The target is a restriction endonuclease type IV Mrr domain-containing protein from Eubacteriales, possibly a single domain of it.

Target sequence: MYQFIRRLCTLYYLHMTMKRIDKLSGRAFERYLTIQFRHLGYRVKLTSYSHDYGADLVLRKWGKKTVVQAKRYERNVGIAAVQEVVGSIAYYKADNAMVVTNSNFTKSARNLAHRNEVELWGRKEIQKKFHIK

Starting antibody Fv, numbered sequentially along each chain: VH: DVQLQESGPSLVKPSQTLSLTCSVTGDSISSGFWSWIRKFPGNRLEYMGYVSGRGSTYYNPSLKSRISITRDTSKNQYYLDLNSVTTEDTATYYCANDRGDYWGQGTLVTVSA VL: DIVLTQSPATLSVTPGNSVSLSCRASQSIRSVLHWYQQKSHESPRLLIKYADTRESGIPSRFRGRGRGTRFRLSINSVETEDFGMYFCQQSRRLPKTFGGGTKLEIK

The predicted pose of the binder on its target:
Amino acid sequence: MYQFIRRLCTLYYLHMTMKRIDKLSGRAFERYLTIQFRHLGYRVKLTSYSHDYGADLVLRKWGKKTVVQAKRYERNVGIAAVQEVVGSIAYYKADNAMVVTNSNFTKSARNLAHRNEVELWGRKEIQKKFHIK
Amino acid sequence: DVQLQESGPSLVKPSQTLSLTCSVTGDSISSGFWSWIRKFPGNRLEYMGYVSGRGSTYYNPSLKSRISITRDTSKNQYYLDLNSVTTEDTATYYCANDRGDYWGQGTLVTVSA
Amino acid sequence: DIVLTQSPATLSVTPGNSVSLSCRASQSIRSVLHWYQQKSHESPRLLIKYADTRESGIPSRFRGRGRGTRFRLSINSVETEDFGMYFCQQSRRLPKTFGGGTKLEIK
């Protein structure tokens, strides 16, 4: 009974167009990513309501923990998002760190991410990974 | 502007509990991470631990469960309790936000009979 | 615990000259290494975060670089206000740890 409603909501999110994703609030984008990462086989914990800094989601798969900063922006994502997710690694005892956005990254953000082994998923990458039309 | 200030006794006897208060003004401690650091004679700095605005804690294992860090968001204060002190705990104690942007002025605590 | 080893222990320099301070980590800390200055009778002051990002209000003569296990802080054209202790600190893993410090003193 509750599973019927949950499945319908999941299907709605999994089939969102990029145009609709661009209109999500930041909080709604975090929920969208939660559904998408669960569909990819991750266990996902949403942390944005906890007032802890540096990570919006915590992902688990294959015994690895990944901290994620989620940015729903109209402009390119700068170094601050990368710094926040890197700073959160120790607090969550994470193995990996990511920043995921509907937009793209500045050169300085890409450089910092490279130096800190932070995985970046921009617009093109989420379209590919989540099969967005 | 954010300010932190330590307060508490400057002299503590061996085996007693060292108790310090950090008073924070200019920002709420209800979010973020709030830490204690100490500086021993000889310029060695040791990170002691933190309390988050939610009340979660981390303690340096070097302190062997002697440490407790608590907070009171209604007073905008957080606290250090260090049990069973010895003369080796003589140091200048600092409170700081965990990002390290803001530090108190430090308070020297001497452990002596 | 991650050990940070700073060298040299003391640097004597004439104002106007440039210096470089080293910090070595016992294991990779990526770029999660911060630099603090502490002058006599003052608390530590954050200078550089994440290896190379200056904190607001820090003069451009302070430059950080490095990643992995080897980091440096450079001060171009040292000014009299720059003398004091310098500490590196890592926050890649808990507990956070500090280096033993480098004393920058007037020659």
């Amino acid at each position: 009974m509750y599973q019927f409603i949950r499945r319908l909501c999941t299907l709605y999110y999994l089939h969102m167009t990029m145009k609709r994703i661009d209109k999500l609030s930041g909080r709604a984008f975090e929920r969208y990513l939660t559904i998408q990462f669960r569909h990819l086989g991750y266990r996902v914990k949403l942390t944005s309501y906890s007032h802890d800094y540096g990570a919006d989601l915590v992902l688990r798969k294959w015994g690895k923990k990944t901290v994620v900063q989620a940015k729903r922006y109209e402009r390119n994502v700068g170094i601050a998002a990368v710094q926040e997710v890197v700073g959160s690694i120790a607090y969550y005892k994470a193995d990996n760190a990511m920043v995921v956005t509907n937009s793209n990254f500045t050169k300085s953000a890409r450089n910092l991410a490279h130096r800190n082994e932070v995985e970046l998923w921009g617009r093109k990458e989420i379209q590919k990974k989540f099969h967005i039309k | 502007d954010v300010q932190l200030q330590e307060s508490g006794p400057s002299l503590v006897k061996p085996s007693q509990t060292l108790s310090l208060t950090c008073s924070v003004t200019g920002d709420s401690i209800s979010s973020g991470f709030w830490s204690w650091i100490r500086k021993f004679p000889g310029n060695r700095l040791e990170y002691m631990g933190y309390v988050s605005g939610r009340g979660s804690t981390y303690y340096n294992p070097s302190l062997k469960s002697r440490i407790s860090i608590t907070r009171d968001t209604s007073k905008n204060q957080y606290y250090l309790d260090l049990n069973s002190v010895t003369t080796e705990d003589t140091a200048t104690y600092y409170c700081a936000n965990d990002r390290g942007d803001y530090w108190g002025q430090g308070t020297l605590v001497t452990v002596s009979a | 615990d991650i050990v940070l080893t700073q060298s040299p222990a003391t640097l004597s320099v004439t104002p106007g000259n440039s210096v470089s301070l080293s910090c070595r980590a016992s294991q990779s800390i990526r770029s999660v290494l911060h630099w603090y200055q502490q002058k006599s009778h003052e608390s530590p002051r954050l200078l550089i975060k994440y290896a190379d990002t200056r904190e607001s209000g820090i003069p451009s003569r302070f430059r950080g670089r490095g990643r992995g296990t080897r980091f440096r802080l450079s001060i171009n054209s040292v000014e009299t206000e720059d003398f004091g202790m310098y500490f590196c600190q890592q926050s890649r893993r808990l507990p956070k740890t500090f280096g033993g410090g480098t004393k920058l003193e007037i020659k």

Every structure and binding outcome described here is a computational prediction, and none has been measured.

With heavy R54D, the first trial, the binder's predicted hold on the target loosens greatly. In the starting design, which serves as the template, this CDR-H2 arginine packs against target S50. The variant cannot be placed on the target with confidence, so its contacts are unknown. Aspartate is shorter and opposite in charge, and repulsion from the nearby target D52 is a plausible cause. The template is retained.

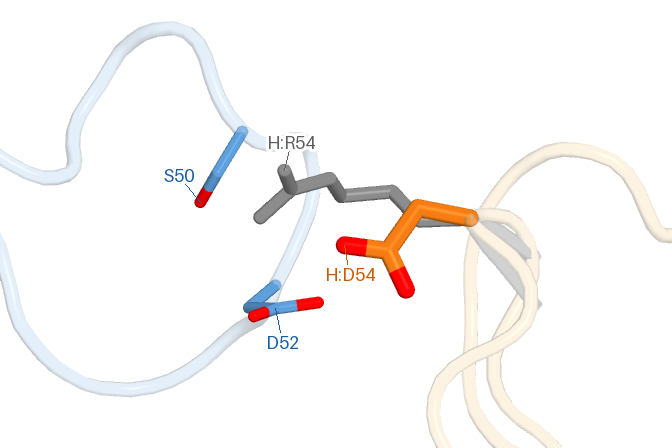
Heavy R54D near target S50 and D52, with the variant laid onto the earlier design's pose, the old side chain in gray, the new in orange and target residues in blue. These views use one predicted model apiece and draw its polar contacts as dashes; a bond that most other predictions lack is treated as absent in the text.

In the second trial, light S31A/V32I appears to help predicted binding. Within CDR-L1, alanine keeps the backbone hydrogen bond that serine makes to target N116 and adds packing against target R115, while isoleucine rests on target V86 as valine does. A hydrogen bond from light T53 to target Q83 is lost. More nonpolar surface against this helical face may explain the gain, although neither mutation can be credited separately. Both enter the template.

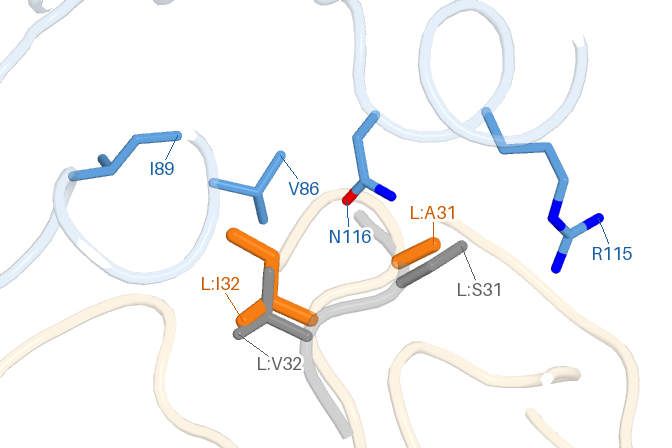
Light S31A/V32I with target V86, I89, R115 and N116.

Incorporating heavy R54D/D98G is predicted to reduce affinity sharply. In the updated template, heavy R54 forms a salt bridge with target D52, and heavy D98, in CDR-H3, hydrogen-bonds to target Y91. The variant yields no reliable model of the complex. Because R54D is similarly damaging alone, the charge reversal could account for the whole loss, and little can be concluded here about D98G. Neither is kept.

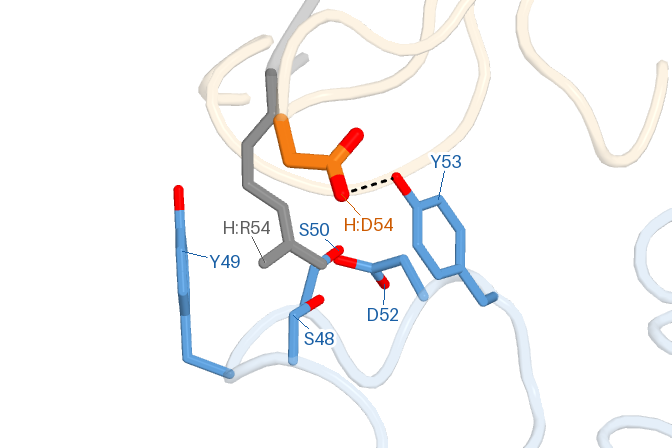
Heavy R54D with target S48, Y49, S50, D52 and Y53.

Swapping in heavy R54E/light R92K is expected to leave a far weaker binder. Glutamate replaces the arginine paired with target D52, and lysine replaces a CDR-L3 arginine that packs on target I89. Again the binding mode is too uncertain to inspect. The lysine's contribution cannot be separated, but the result suggests that a longer acidic side chain suits this target loop no better than a short one. The template stands.

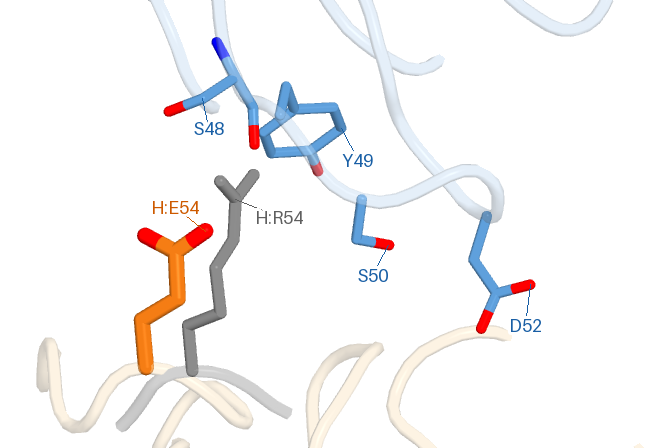
Heavy R54E with target S48, Y49, S50 and D52.

The fifth trial, light A31Q, is a predicted regression from the template. Like alanine, glutamine packs on target R115 and keeps the backbone hydrogen bond to target N116. It adds hydrogen bonds to both residues and packing on N116, and the bond between light T53 and target Q83 returns. These richer contacts do not explain the loss. Possibly they fail to repay the cost of ordering and desolvating a long polar side chain. Alanine stays.

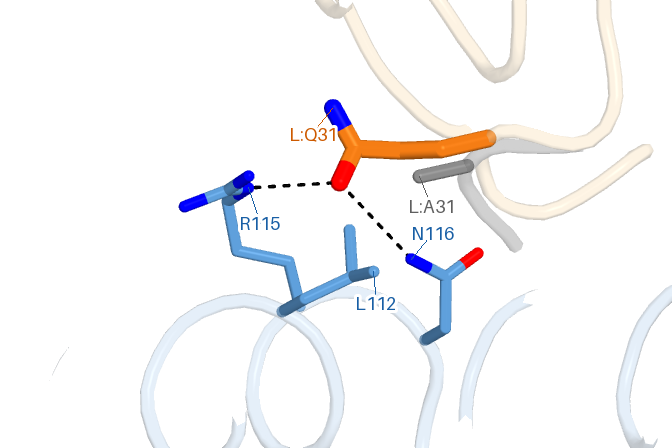
Light A31Q with target L112, R115 and N116.

With light R92Y, the modelled hold on the target tightens. Both side chains pack on target I89, but an aromatic ring offers that hydrophobic residue a broad, rigid surface without bringing a charge alongside it. The neighbouring light R93 also gains a hydrogen bond to the backbone of target A94. Either effect may contribute, and the tyrosine is carried forward.

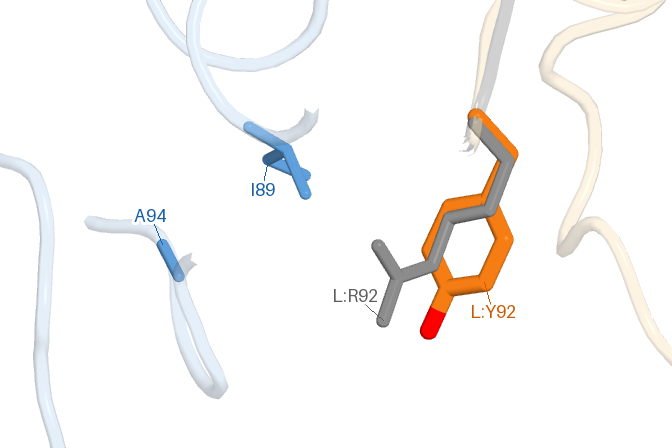
Light R92Y with target I89 and A94.

Heavy S31N seems neutral for predicted binding. Neither serine nor asparagine at this CDR-H1 position makes a persistent contact with the target in this comparison, so exchanging one small polar group for another presumably matters little. The template keeps serine.

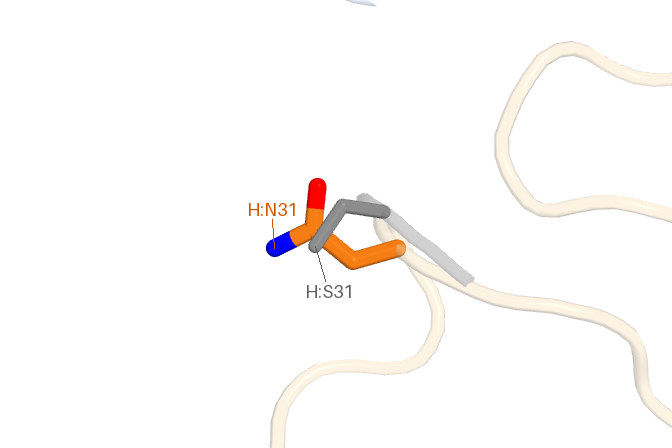
Heavy S31N, with no target residue close enough to be drawn.

Incorporating heavy D101R is not expected to alter affinity appreciably. This CDR-H3 position has no stable contact with the target before or after the mutation. The contrast with heavy R54 suggests that the effect of reversing a charge depends on whether it has a close partner across the interface. The mutation is not adopted.

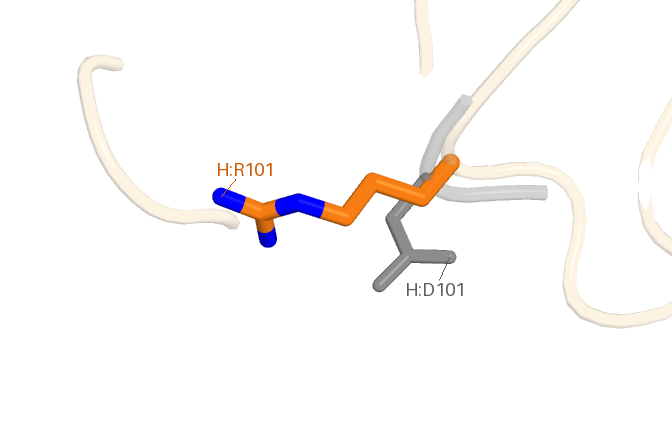
Heavy D101R, with no target residue near enough to be shown.

Swapping in light Y50N/L94F leaves a binder that is predicted to be weaker. Light Y50, in CDR-L2, packs across target Q83, V86 and L112, hydrogen-bonds to the backbone of Q83, and bonds through its own backbone to target R115. Asparagine only grazes Q83, V86 and L112. In CDR-L3, phenylalanine preserves the leucine's packing on target A90 and also reaches target Y91, while elsewhere light R30 loses its salt bridge with target E117. Removal of the tyrosine ring is the likeliest cause, though neither mutation is tested alone. Both are discarded.

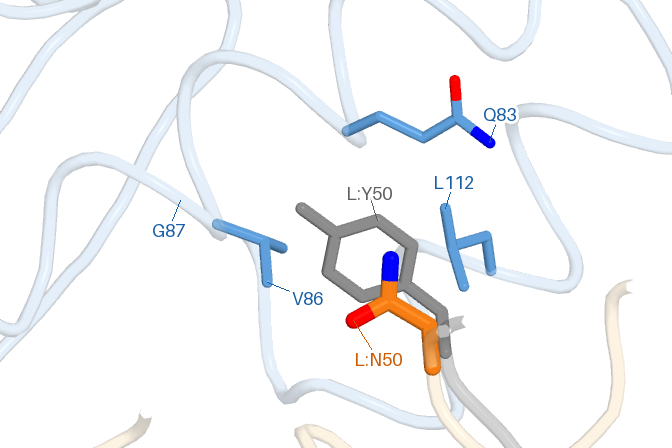
Light Y50N with target Q83, V86, G87 and L112.

The tenth trial, heavy G32I, brings essentially no predicted change from the template. The CDR-H1 glycine lies in marginal contact with target Y53, and isoleucine establishes no lasting contact. Added hydrophobic bulk apparently achieves little without a surface to pack against, and glycine remains.

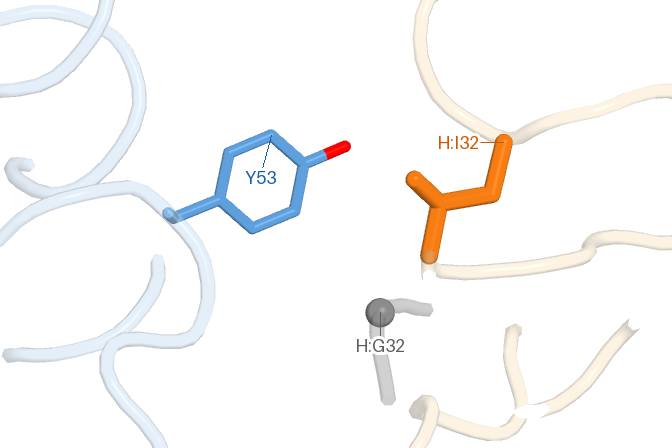
Heavy G32I with target Y53.

With heavy F33H/D98G, the computed hold on the target is about the same. The CDR-H1 phenylalanine packs on target Y53 and Y91, whereas histidine packs on target D52 and Y91. Glycine gives up the aspartate's hydrogen bond to target Y91 and scarcely reaches it. Unless the mutations offset each other, either ring serves at heavy position 33 and that bond is dispensable. The template is unchanged.

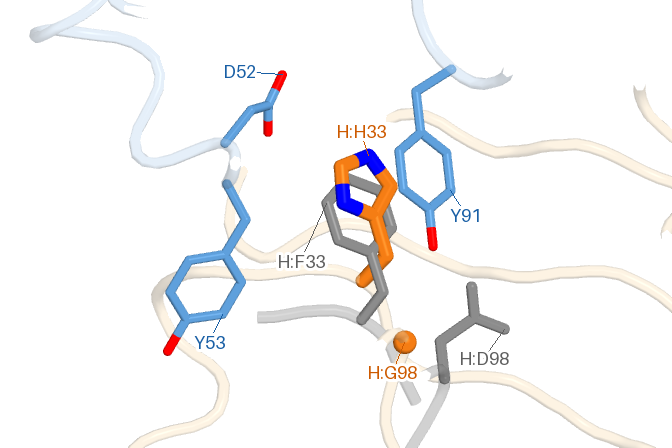
Heavy F33H/D98G with target D52, Y53 and Y91.

Heavy D98P appears to have little effect on predicted binding. Proline likewise loses the hydrogen bond to target Y91 and makes only glancing contact. As a single mutation, it offers clearer evidence that the bond contributes little overall, perhaps because desolvating a carboxylate cancels what the bond provides. Aspartate is retained.

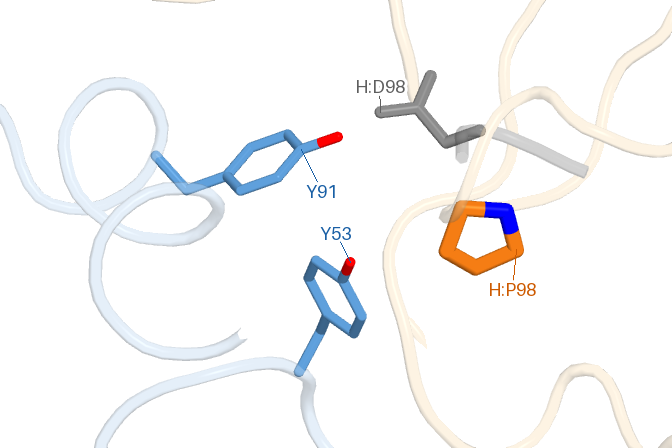
Heavy D98P with target Y53 and Y91.

Incorporating light K96F is predicted to raise affinity. The CDR-L3 lysine hydrogen-bonds to target Y91, whereas phenylalanine packs against both target A90 and Y91. The design improves even though the bond from heavy D98 to Y91 also disappears. This part of the target helix therefore seems better served by nonpolar enclosure than by charged hydrogen-bonding partners. The phenylalanine joins the template.

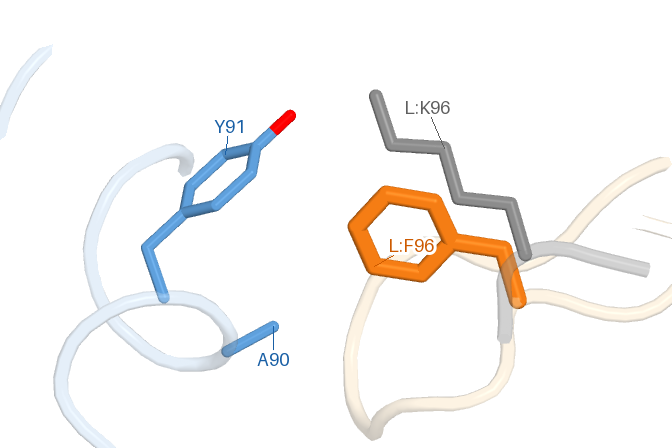
Light K96F with target A90 and Y91.

Swapping in light T53L is expected to give a stronger binder. The CDR-L2 threonine only brushes target I79 and Q83, while the longer leucine packs on target I79 and L112. Light Y50 also picks up packing on L112 relative to the template. Leucine probably completes a hydrophobic cluster spanning these two helical segments, and it is carried forward.

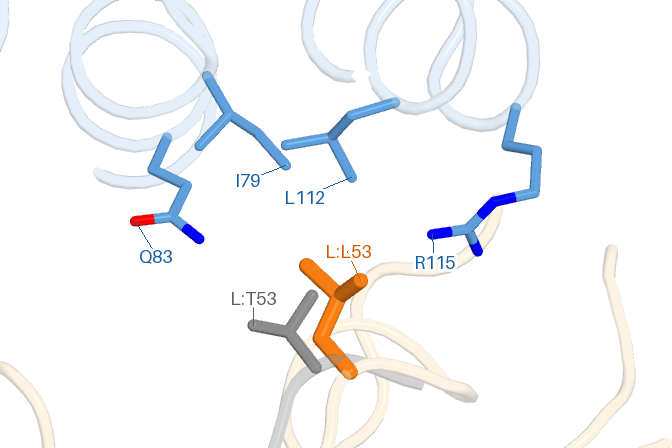
Light T53L with target I79, Q83, L112 and R115.

This last template is the best design overall and is predicted to bind far better than the start, with a confidently modelled interface. It carries light S31A/V32I/T53L/R92Y/K96F and an unaltered heavy chain.

Final sequence: VH: DVQLQESGPSLVKPSQTLSLTCSVTGDSISSGFWSWIRKFPGNRLEYMGYVSGRGSTYYNPSLKSRISITRDTSKNQYYLDLNSVTTEDTATYYCANDRGDYWGQGTLVTVSA VL: DIVLTQSPATLSVTPGNSVSLSCRASQSIRAILHWYQQKSHESPRLLIKYADLRESGIPSRFRGRGRGTRFRLSINSVETEDFGMYFCQQSYRLPFTFGGGTKLEIK

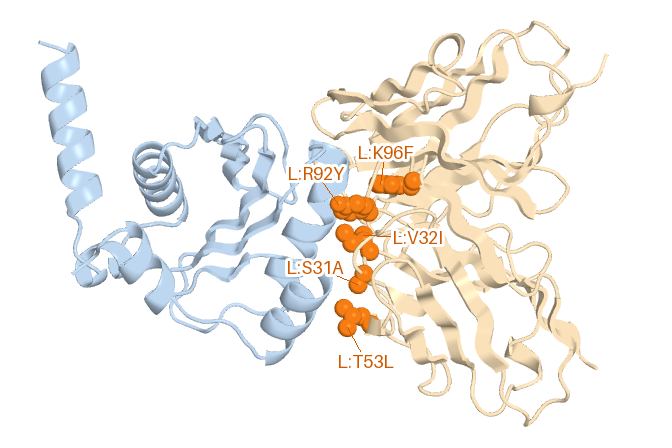
The whole final complex, with the target in pale blue, the binder in pale orange and the side chains that differ from the start as orange spheres.

Taken together, the predictions favor a binder that covers the target's helical face with nonpolar and aromatic side chains. Light L53 meets target I79 and L112, light Y50 spans target Q83, V86 and L112, light I32 rests on target V86, and light Y92 covers target I89. Light L94 and F96 pack on target A90 and Y91, with heavy F33 and Y50 adding rings against Y91. At light position 31, beside target R115 and N116, a small residue is preferred to glutamine.

Around this core, the models favor arginine at heavy position 54, facing the target loop from Y49 to D52. They also retain salt bridges from light R30 to target E117 and from light D52 to target R115, although neither is tested directly. Heavy positions 31, 32, 98 and 101 tolerate the mutations tried but gain nothing from them, even though heavy S31 does contact target Y53 in the final model. The predictions argue most strongly against an acidic residue at heavy position 54, and more tentatively against shrinking light Y50. They also caution against choosing side chains for hydrogen bonds alone, since on this target nonpolar packing is the more consistent route to better modelled binding.